# Reading an antibody interface on a Bacillota adhesin domain

The target, an adhesin domain-containing protein from Bacillota (possibly a single domain of it): MIDGNYNVILKTPMGAKKGELHLEATNDVLTGNITVGGKGTALENGTVSGDNFSFSGSLKSALGNITYDCSGTVEENALVATVKTKKGNFQLKGNRK

The starting antibody Fv: VH: QVQLQQPGAELVMPGASVKLSCKASGYTFTDSLMHWVKQRPGEGLEWIGEIYPELDIRNDNQKFKGKATLTVDKSSSTAYMQLSSLTSEDSAVYYCARQDVDSLEGGFMDYWGQGTSVTVSS VL: DIQMTQSPSSLSASLGGKVTITCKASQDINGFLAWYQHKPGKGPRLLIHYASTLQPGIPSRFSGSGSGRDYSFSISNLEPVDIATYYCLQYRLGATFGAGTKLELK

Predicted complex (target, then binder):
Amino acid sequence: MIDGNYNVILKTPMGAKKGELHLEATNDVLTGNITVGGKGTALENGTVSGDNFSFSGSLKSALGNITYDCSGTVEENALVATVKTKKGNFQLKGNRK
Amino acid sequence: QVQLQQPGAELVMPGASVKLSCKASGYTFTDSLMHWVKQRPGEGLEWIGEIYPELDIRNDNQKFKGKATLTVDKSSSTAYMQLSSLTSEDSAVYYCARQDVDSLEGGFMDYWGQGTSVTVSS
Amino acid sequence: DIQMTQSPSSLSASLGGKVTITCKASQDINGFLAWYQHKPGKGPRLLIHYASTLQPGIPSRFSGSGSGRDYSFSISNLEPVDIATYYCLQYRLGATFGAGTKLELK
């Protein structure tokens, strides 16, 4: 079960940023929102299959808005994901609140 | 003022393990990442990995998987690194260093300990 | 994995002079590069982060520049206290130090 609220840390070129991730699964559709550096946005194009998930969107950064695709897994209380951007791939890790 | 306090030296036997400490003061321990860095005699600096104490989230240099294990004790504001299966290649100075989370300017390791000299006896 | 190639491995320069050290990354690190000073018996000291941003308290005779894969660090008006080993560090993906540059004064 992937649904829940997670405390996360995102490793970006601008340093480590705290965030929160809210995940809600309805069948194979994933919705929710992500907040990083105090800026939150809704998840886009979210999907879920078992413990695996993906979504996309845009995050604000010191380098402007960066579009991304995020994919990862949740095992018990731990979340591990990769955030793919045109500036490279960055790691998102977290734990269920 | 930020301080990272490390023991000066450790003498250990080959094949044993050692747990190095890094006691933080002068800032909120859970608001920063803690990094560990190795320097062998006469050689350069090598990043071992990092841990985020608030969430116990780690990011390790692949080279040190199985060798170094990073942990924290939030109640004592102390970071630990355990080195296992010690060999002469592990004889080095080991530094801890902090990195603020959510720094407005970004940045990386800004405050460092003085280092612990580990000697694996021959 | 990002490799850092730092040049030169050692420098000898006169008081009051200027030196330049370079680092080249194996891939684009988009300015996420720091410069450290390391003296024997002490922990490393952060001088510059984000390629060119001086840390508080670091004299302006230290400077950094560069972008992409290519970065430079300079010390002008060299002083005896500048005798140290200097390292670049990329921090876009994990962290990787350059091999270091040992600075000696003539």

The site spans target residues N7 to K18, including the T12–G15 loop, and the largely strand segment K87 to N95. Initially, heavy-chain CDR-H2 meets target N7, I9, K11 and K93–N95, CDR-H3 lies along target A16–K18, and light-chain F32 rests on target P13. Numbering is sequential along each chain.

All structures and binding effects here are computed, not measured, and may be mistaken. Each mutant is built from and compared with the incumbent, the best design so far.

## The heavy-chain loops and their light-chain neighbours

According to the prediction, heavy-chain S103Y with light-chain N30Y binds far worse than the incumbent. Heavy-chain S103 hydrogen-bonds through its backbone to target K17, while light-chain N30 grazes target K87. The mutant has no reliable pose, so crowding by either tyrosine is only a guess.

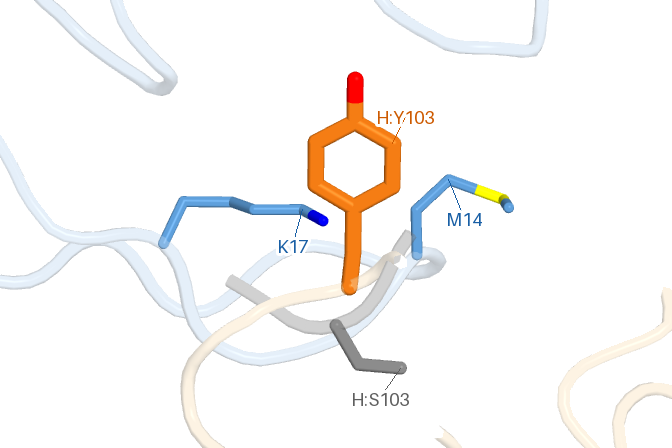
Heavy-chain S103Y, overlaid on the earlier pose near target M14 and K17, with the old side chain gray, the new orange and target residues blue. Only one of the repeated predictions is pictured each time, with dashes for its possible hydrogen bonds; only those that persist from model to model count as bonds in the text.

Heavy-chain E50W with light-chain R92Y is expected to lose much affinity. Heavy-chain E50 forms a salt bridge with target K11, whereas light-chain R92 has no steady partner. Tryptophan cannot supply that charge pairing, a plausible cost, but the mutant cannot be placed confidently and either substitution could be responsible.

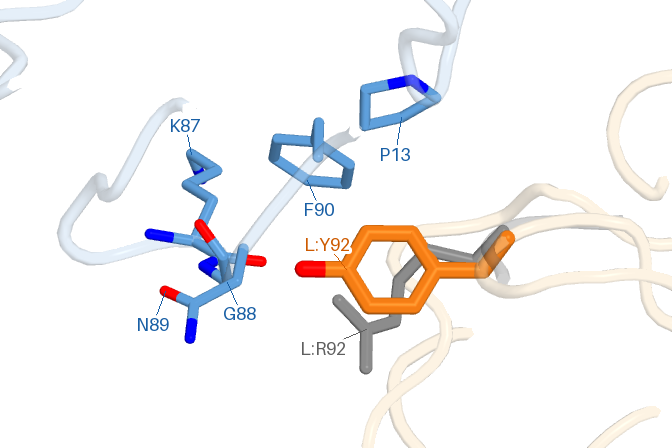
Light-chain R92Y, overlaid on the earlier pose near target P13 and K87–F90.

In predicted binding, heavy-chain Y52F/D102Q is inferior to the incumbent. Heavy-chain Y52 lies against target I9, and heavy-chain D102 hydrogen-bonds to the backbone of target A16 and K18. The pair removes a hydroxyl and a negative charge near lysines, but the pose is too uncertain to show which matters.

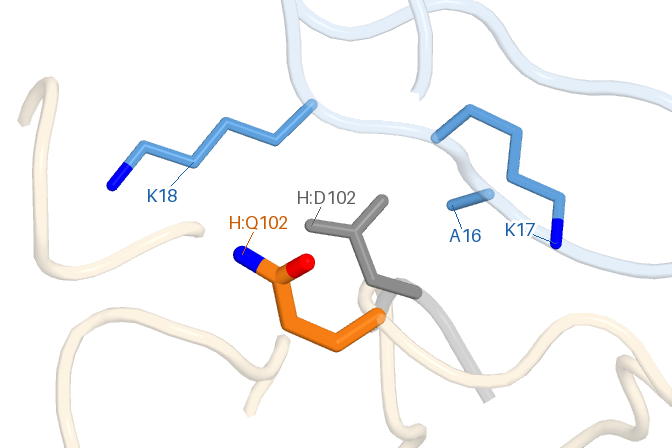
Heavy-chain D102Q with target A16, K17 and K18.

Heavy-chain D56N is predicted to bind far better and becomes the incumbent. Neither side chain steadily touches the target, although neighbouring heavy-chain L55 now reaches target V8. Replacing a carboxylate with a similarly sized neutral amide may help CDR-H2 settle, an indirect effect the contacts cannot establish.

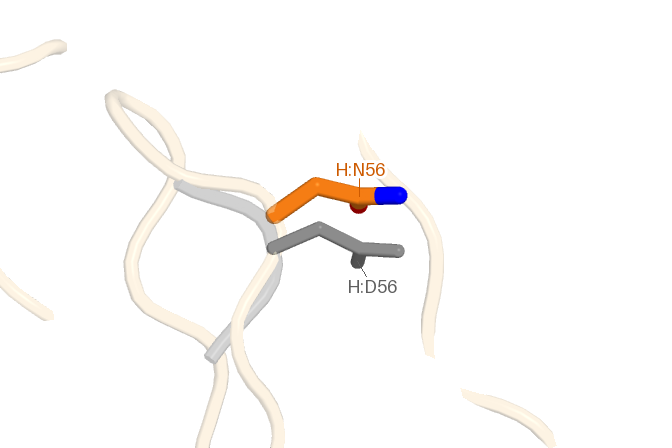
Heavy-chain D56N, with no target residue close enough to draw.

Heavy-chain D31E is expected to lose affinity. The aspartate brushes target K18, while the longer glutamate finds no steady partner despite having the same charge. Light-chain Y91 gains a hydrogen bond to the target P13 backbone, so these small shifts explain little.

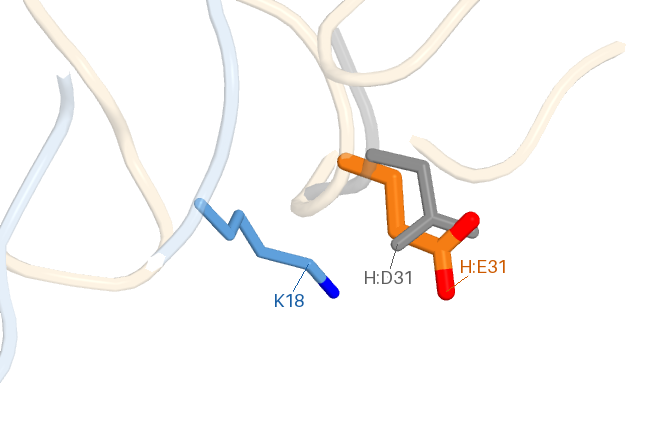
Heavy-chain D31E beside target K18.

Heavy-chain D100L leaves modelled binding about on par with the incumbent, which stays. Neither residue makes steady contact, so the added hydrophobic surface apparently has nothing on the target to bury against.

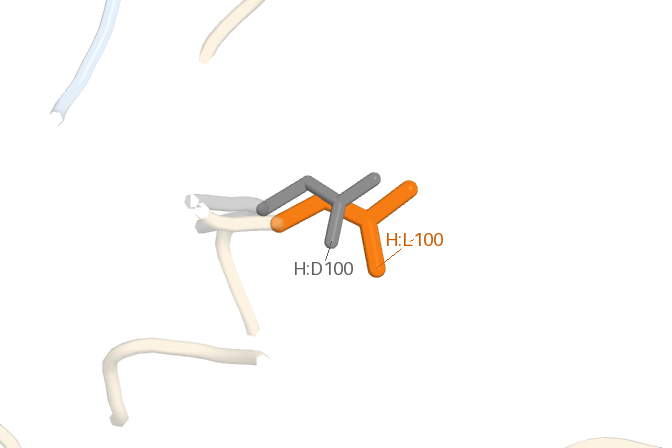
Heavy-chain D100L, with no target residue within drawing range.

## Around target P13 and the flanking strands

According to the prediction, light-chain F32M binds better, and it is carried forward. The phenylalanine contacts target P13, whereas the methionine covers both T12 and P13. A flexible hydrophobic chain may follow this loop more closely than a rigid ring.

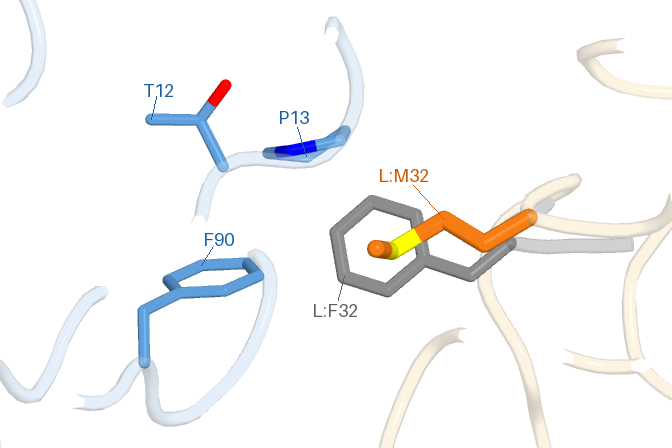
Light-chain F32M with target T12, P13 and F90.

Heavy-chain Y52F/I57M is expected to lose affinity. Heavy-chain F52 keeps target I9 and adds K18, and heavy-chain M57 keeps target G94 but trades K93 for I9 and N95. Heavy-chain E54 gains a salt bridge to target K18, yet heavy-chain R58 loses its backbone hydrogen bond to target K93. Weaker anchoring on that strand may outweigh the gains, though neither substitution is isolated.

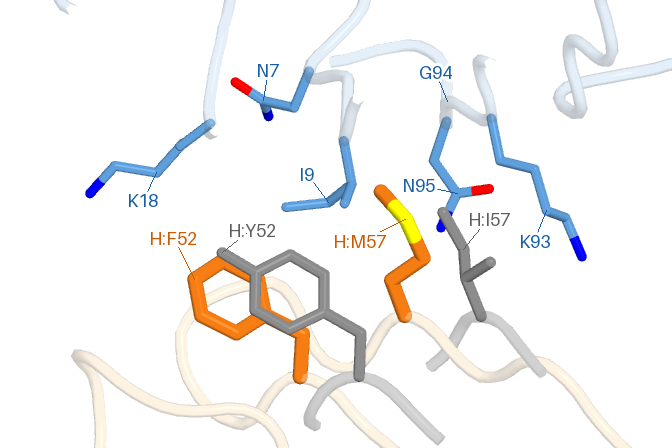
Heavy-chain Y52F/I57M among target N7, I9, K18 and K93–N95.

Heavy-chain Q99E is predicted to make the binder inferior to the incumbent. The glutamine only skims target G15 and A16, while the glutamate forms a salt bridge with target K11 and a hydrogen bond to the A16 backbone. These contacts do not explain the loss. Stripping water from another carboxylate near heavy-chain E50 may cost more than they repay.

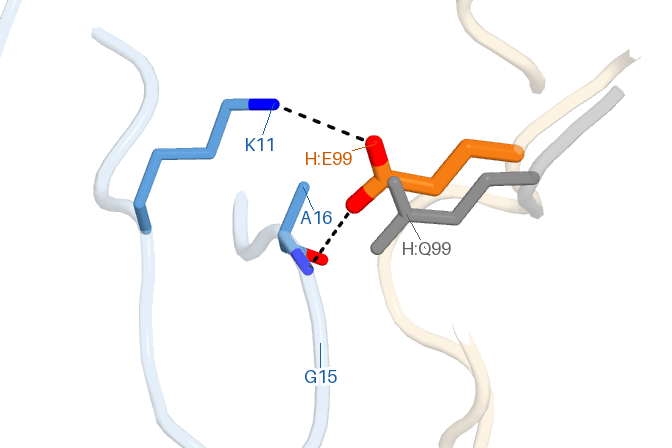
Heavy-chain Q99E with target K11, G15 and A16.

The prediction has light-chain Y50K binding worse. The tyrosine lies against target P13 and M14, which the lysine scarcely reaches. That nonpolar patch probably suits a broad ring better than a slender, charged side chain.

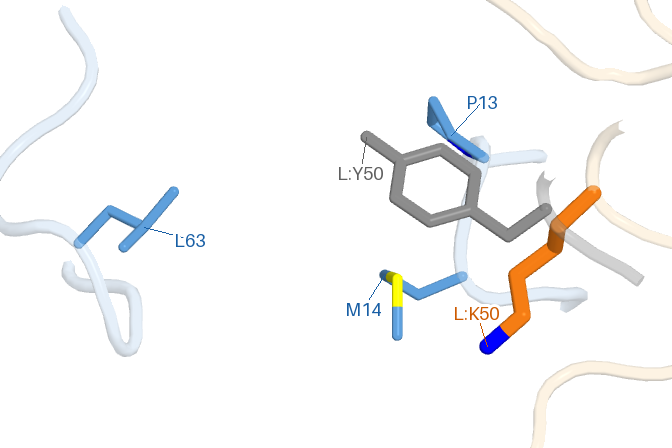
Light-chain Y50K with target P13, M14 and L63.

Light-chain N30F is expected to keep roughly the incumbent's affinity and is not adopted here. The asparagine, by now hydrogen-bonded to the target K87 backbone, gives way to a ring resting on target K87 and G88. The packing seems to offset the lost bond.

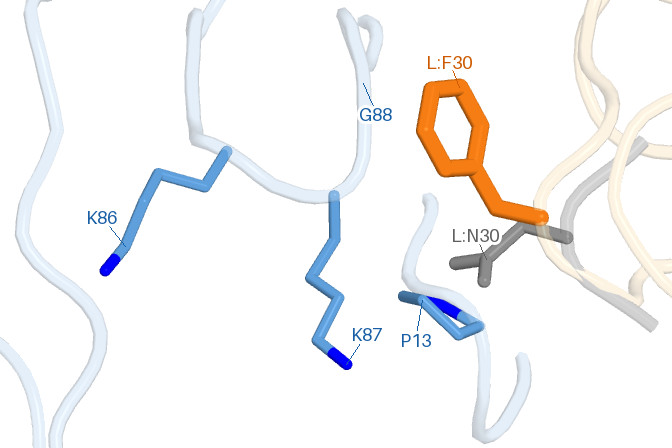
Light-chain N30F with target P13 and K86–G88.

## CDR-H3 and the edges of the site

In terms of computed binding, heavy-chain S103Q falls short of the incumbent. The backbone hydrogen bond to target K17 disappears, and the glutamine only brushes target M14 and K17. A small residue may let the loop sit closer, which would also fit the earlier result with tyrosine here.

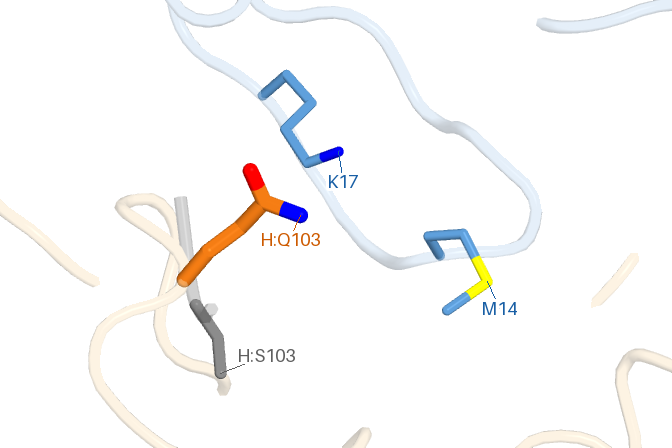
Heavy-chain S103Q with target M14 and K17.

According to the prediction, heavy-chain G106P/F108L binds worse. The proline presses on target M14, which the glycine hardly reaches, and neither residue at heavy-chain 108 makes steady contact. Despite added packing elsewhere, heavy-chain N59 loses a hydrogen bond to target K93. Proline may constrain the loop unfavourably, but it is not tested alone.

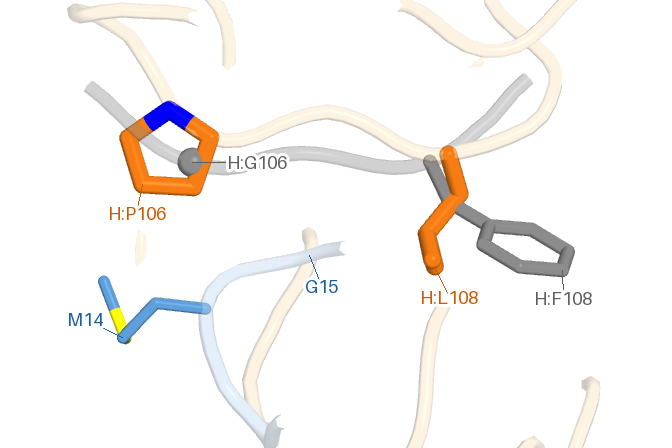
Heavy-chain G106P/F108L with target M14 and G15.

Heavy-chain L55N with light-chain N30F is expected to gain affinity, and both enter the incumbent. Heavy-chain N55 keeps contact with target N7 and the backbone hydrogen bond to target N95. It releases target V8, while heavy-chain I57 picks up target N7 and V8. Light-chain F30 trades the bond to target K87 for packing on G88 and N89. Since light-chain N30F alone changes little, heavy-chain L55N probably drives the gain, alone or in concert, perhaps because an amide suits the neighbouring target asparagines.

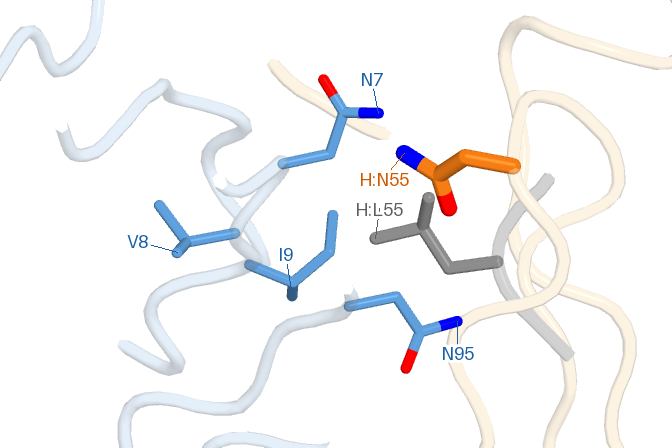
Heavy-chain L55N with target N7, V8, I9 and N95.

In predicted binding, light-chain R92N is about on par with the incumbent, and it is not kept. The arginine now hydrogen-bonds to the target N89 backbone, and so does the asparagine, suggesting that the positive charge is dispensable.

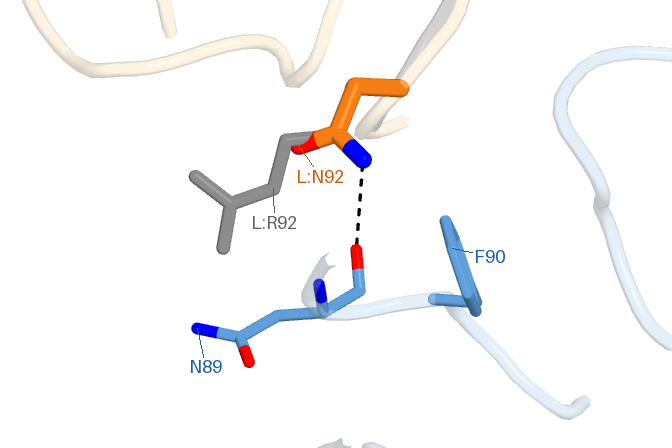
Light-chain R92N with target N89 and F90.

## The target M14 loop

The prediction puts heavy-chain F108A about level with the incumbent, which remains. The phenylalanine now touches target M14. With alanine, both that contact and the one from light-chain H49 to target M14 vanish, while heavy-chain V101 gains target I9 and light-chain M32 gains target K11. The ring's packing appears replaceable.

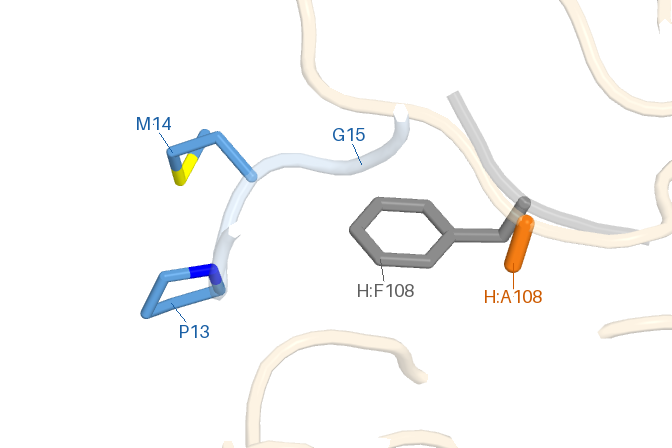
Heavy-chain F108A with target P13, M14 and G15.

Light-chain Y91I is expected to lose affinity. The tyrosine both lies against target P13 and hydrogen-bonds to its backbone, whereas the shorter isoleucine lacks a hydroxyl and merely grazes target K11. Heavy-chain G107 also loses its backbone bond to target M14, and packing on that methionine thins. The tyrosine probably helps position this whole loop.

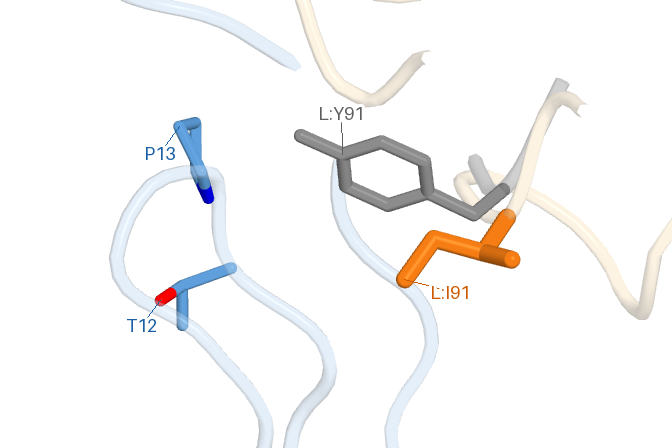
Light-chain Y91I with target T12 and P13.

Heavy-chain V101P/G107D is predicted to make a far inferior binder. Heavy-chain V101 lies along target A16–K18, and heavy-chain G107 pairs backbone to backbone with target M14. Proline restricts the main chain and aspartate adds bulk and charge, so either could disrupt this close fit, but no dependable pose emerges.

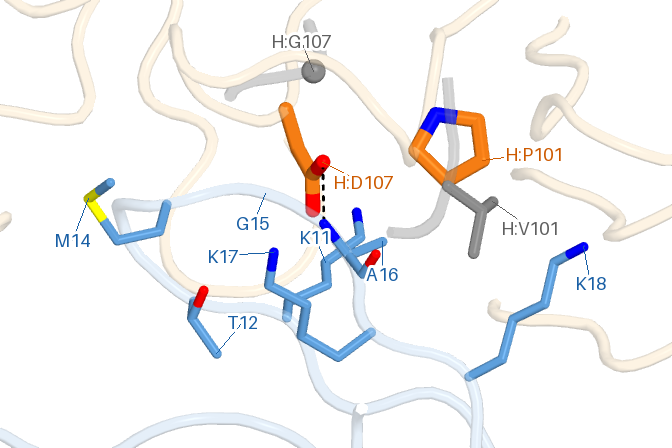
Heavy-chain V101P/G107D with target K11, T12 and M14–K18.

## What this target wants

The best design carries heavy-chain L55N/D56N and light-chain N30F/F32M. It is predicted to bind far better than the start, with a confidently modelled interface.

Its sequence: VH: QVQLQQPGAELVMPGASVKLSCKASGYTFTDSLMHWVKQRPGEGLEWIGEIYPENNIRNDNQKFKGKATLTVDKSSSTAYMQLSSLTSEDSAVYYCARQDVDSLEGGFMDYWGQGTSVTVSS VL: DIQMTQSPSSLSASLGGKVTITCKASQDIFGMLAWYQHKPGKGPRLLIHYASTLQPGIPSRFSGSGSGRDYSFSISNLEPVDIATYYCLQYRLGATFGAGTKLELK

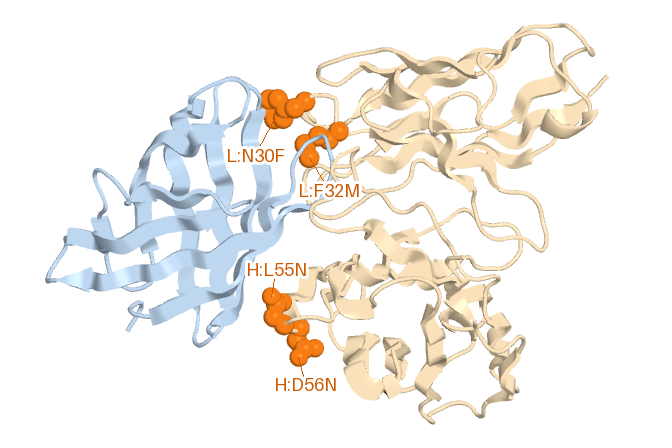
The final complex, with the target pale blue, the binder pale orange and side chains that differ from the start as orange spheres.

Along the target strands, the predictions favour neutral amides at heavy-chain 55 and 56, both hydrogen-bonding through their backbones to target N95 in the final model. Heavy-chain Y52 and I57 supply packing around target I9, heavy-chain R58 and N59 hold target K93, and heavy-chain E50 pairs with target K11. These supporting roles rest on modelled contacts, as none is substituted alone.

Around target P13, the predictions favour flexible methionine at light-chain 32 and tyrosines at light-chain 50 and 91. Along target M14–K18, they favour retaining heavy-chain V101, D102, a small residue at 103, and G107, keeping the backbones close. Heavy-chain 100 and 108 and light-chain 30 and 92 appear more tolerant.

The predictions disfavour bulk at heavy-chain 103, lysine at light-chain 50 and glutamate at heavy-chain 31 or 99. Both mutants with a proline in CDR-H3 also fare worse, though each carries another substitution. Even on this lysine-rich surface, an extra salt bridge does not guarantee better predicted binding.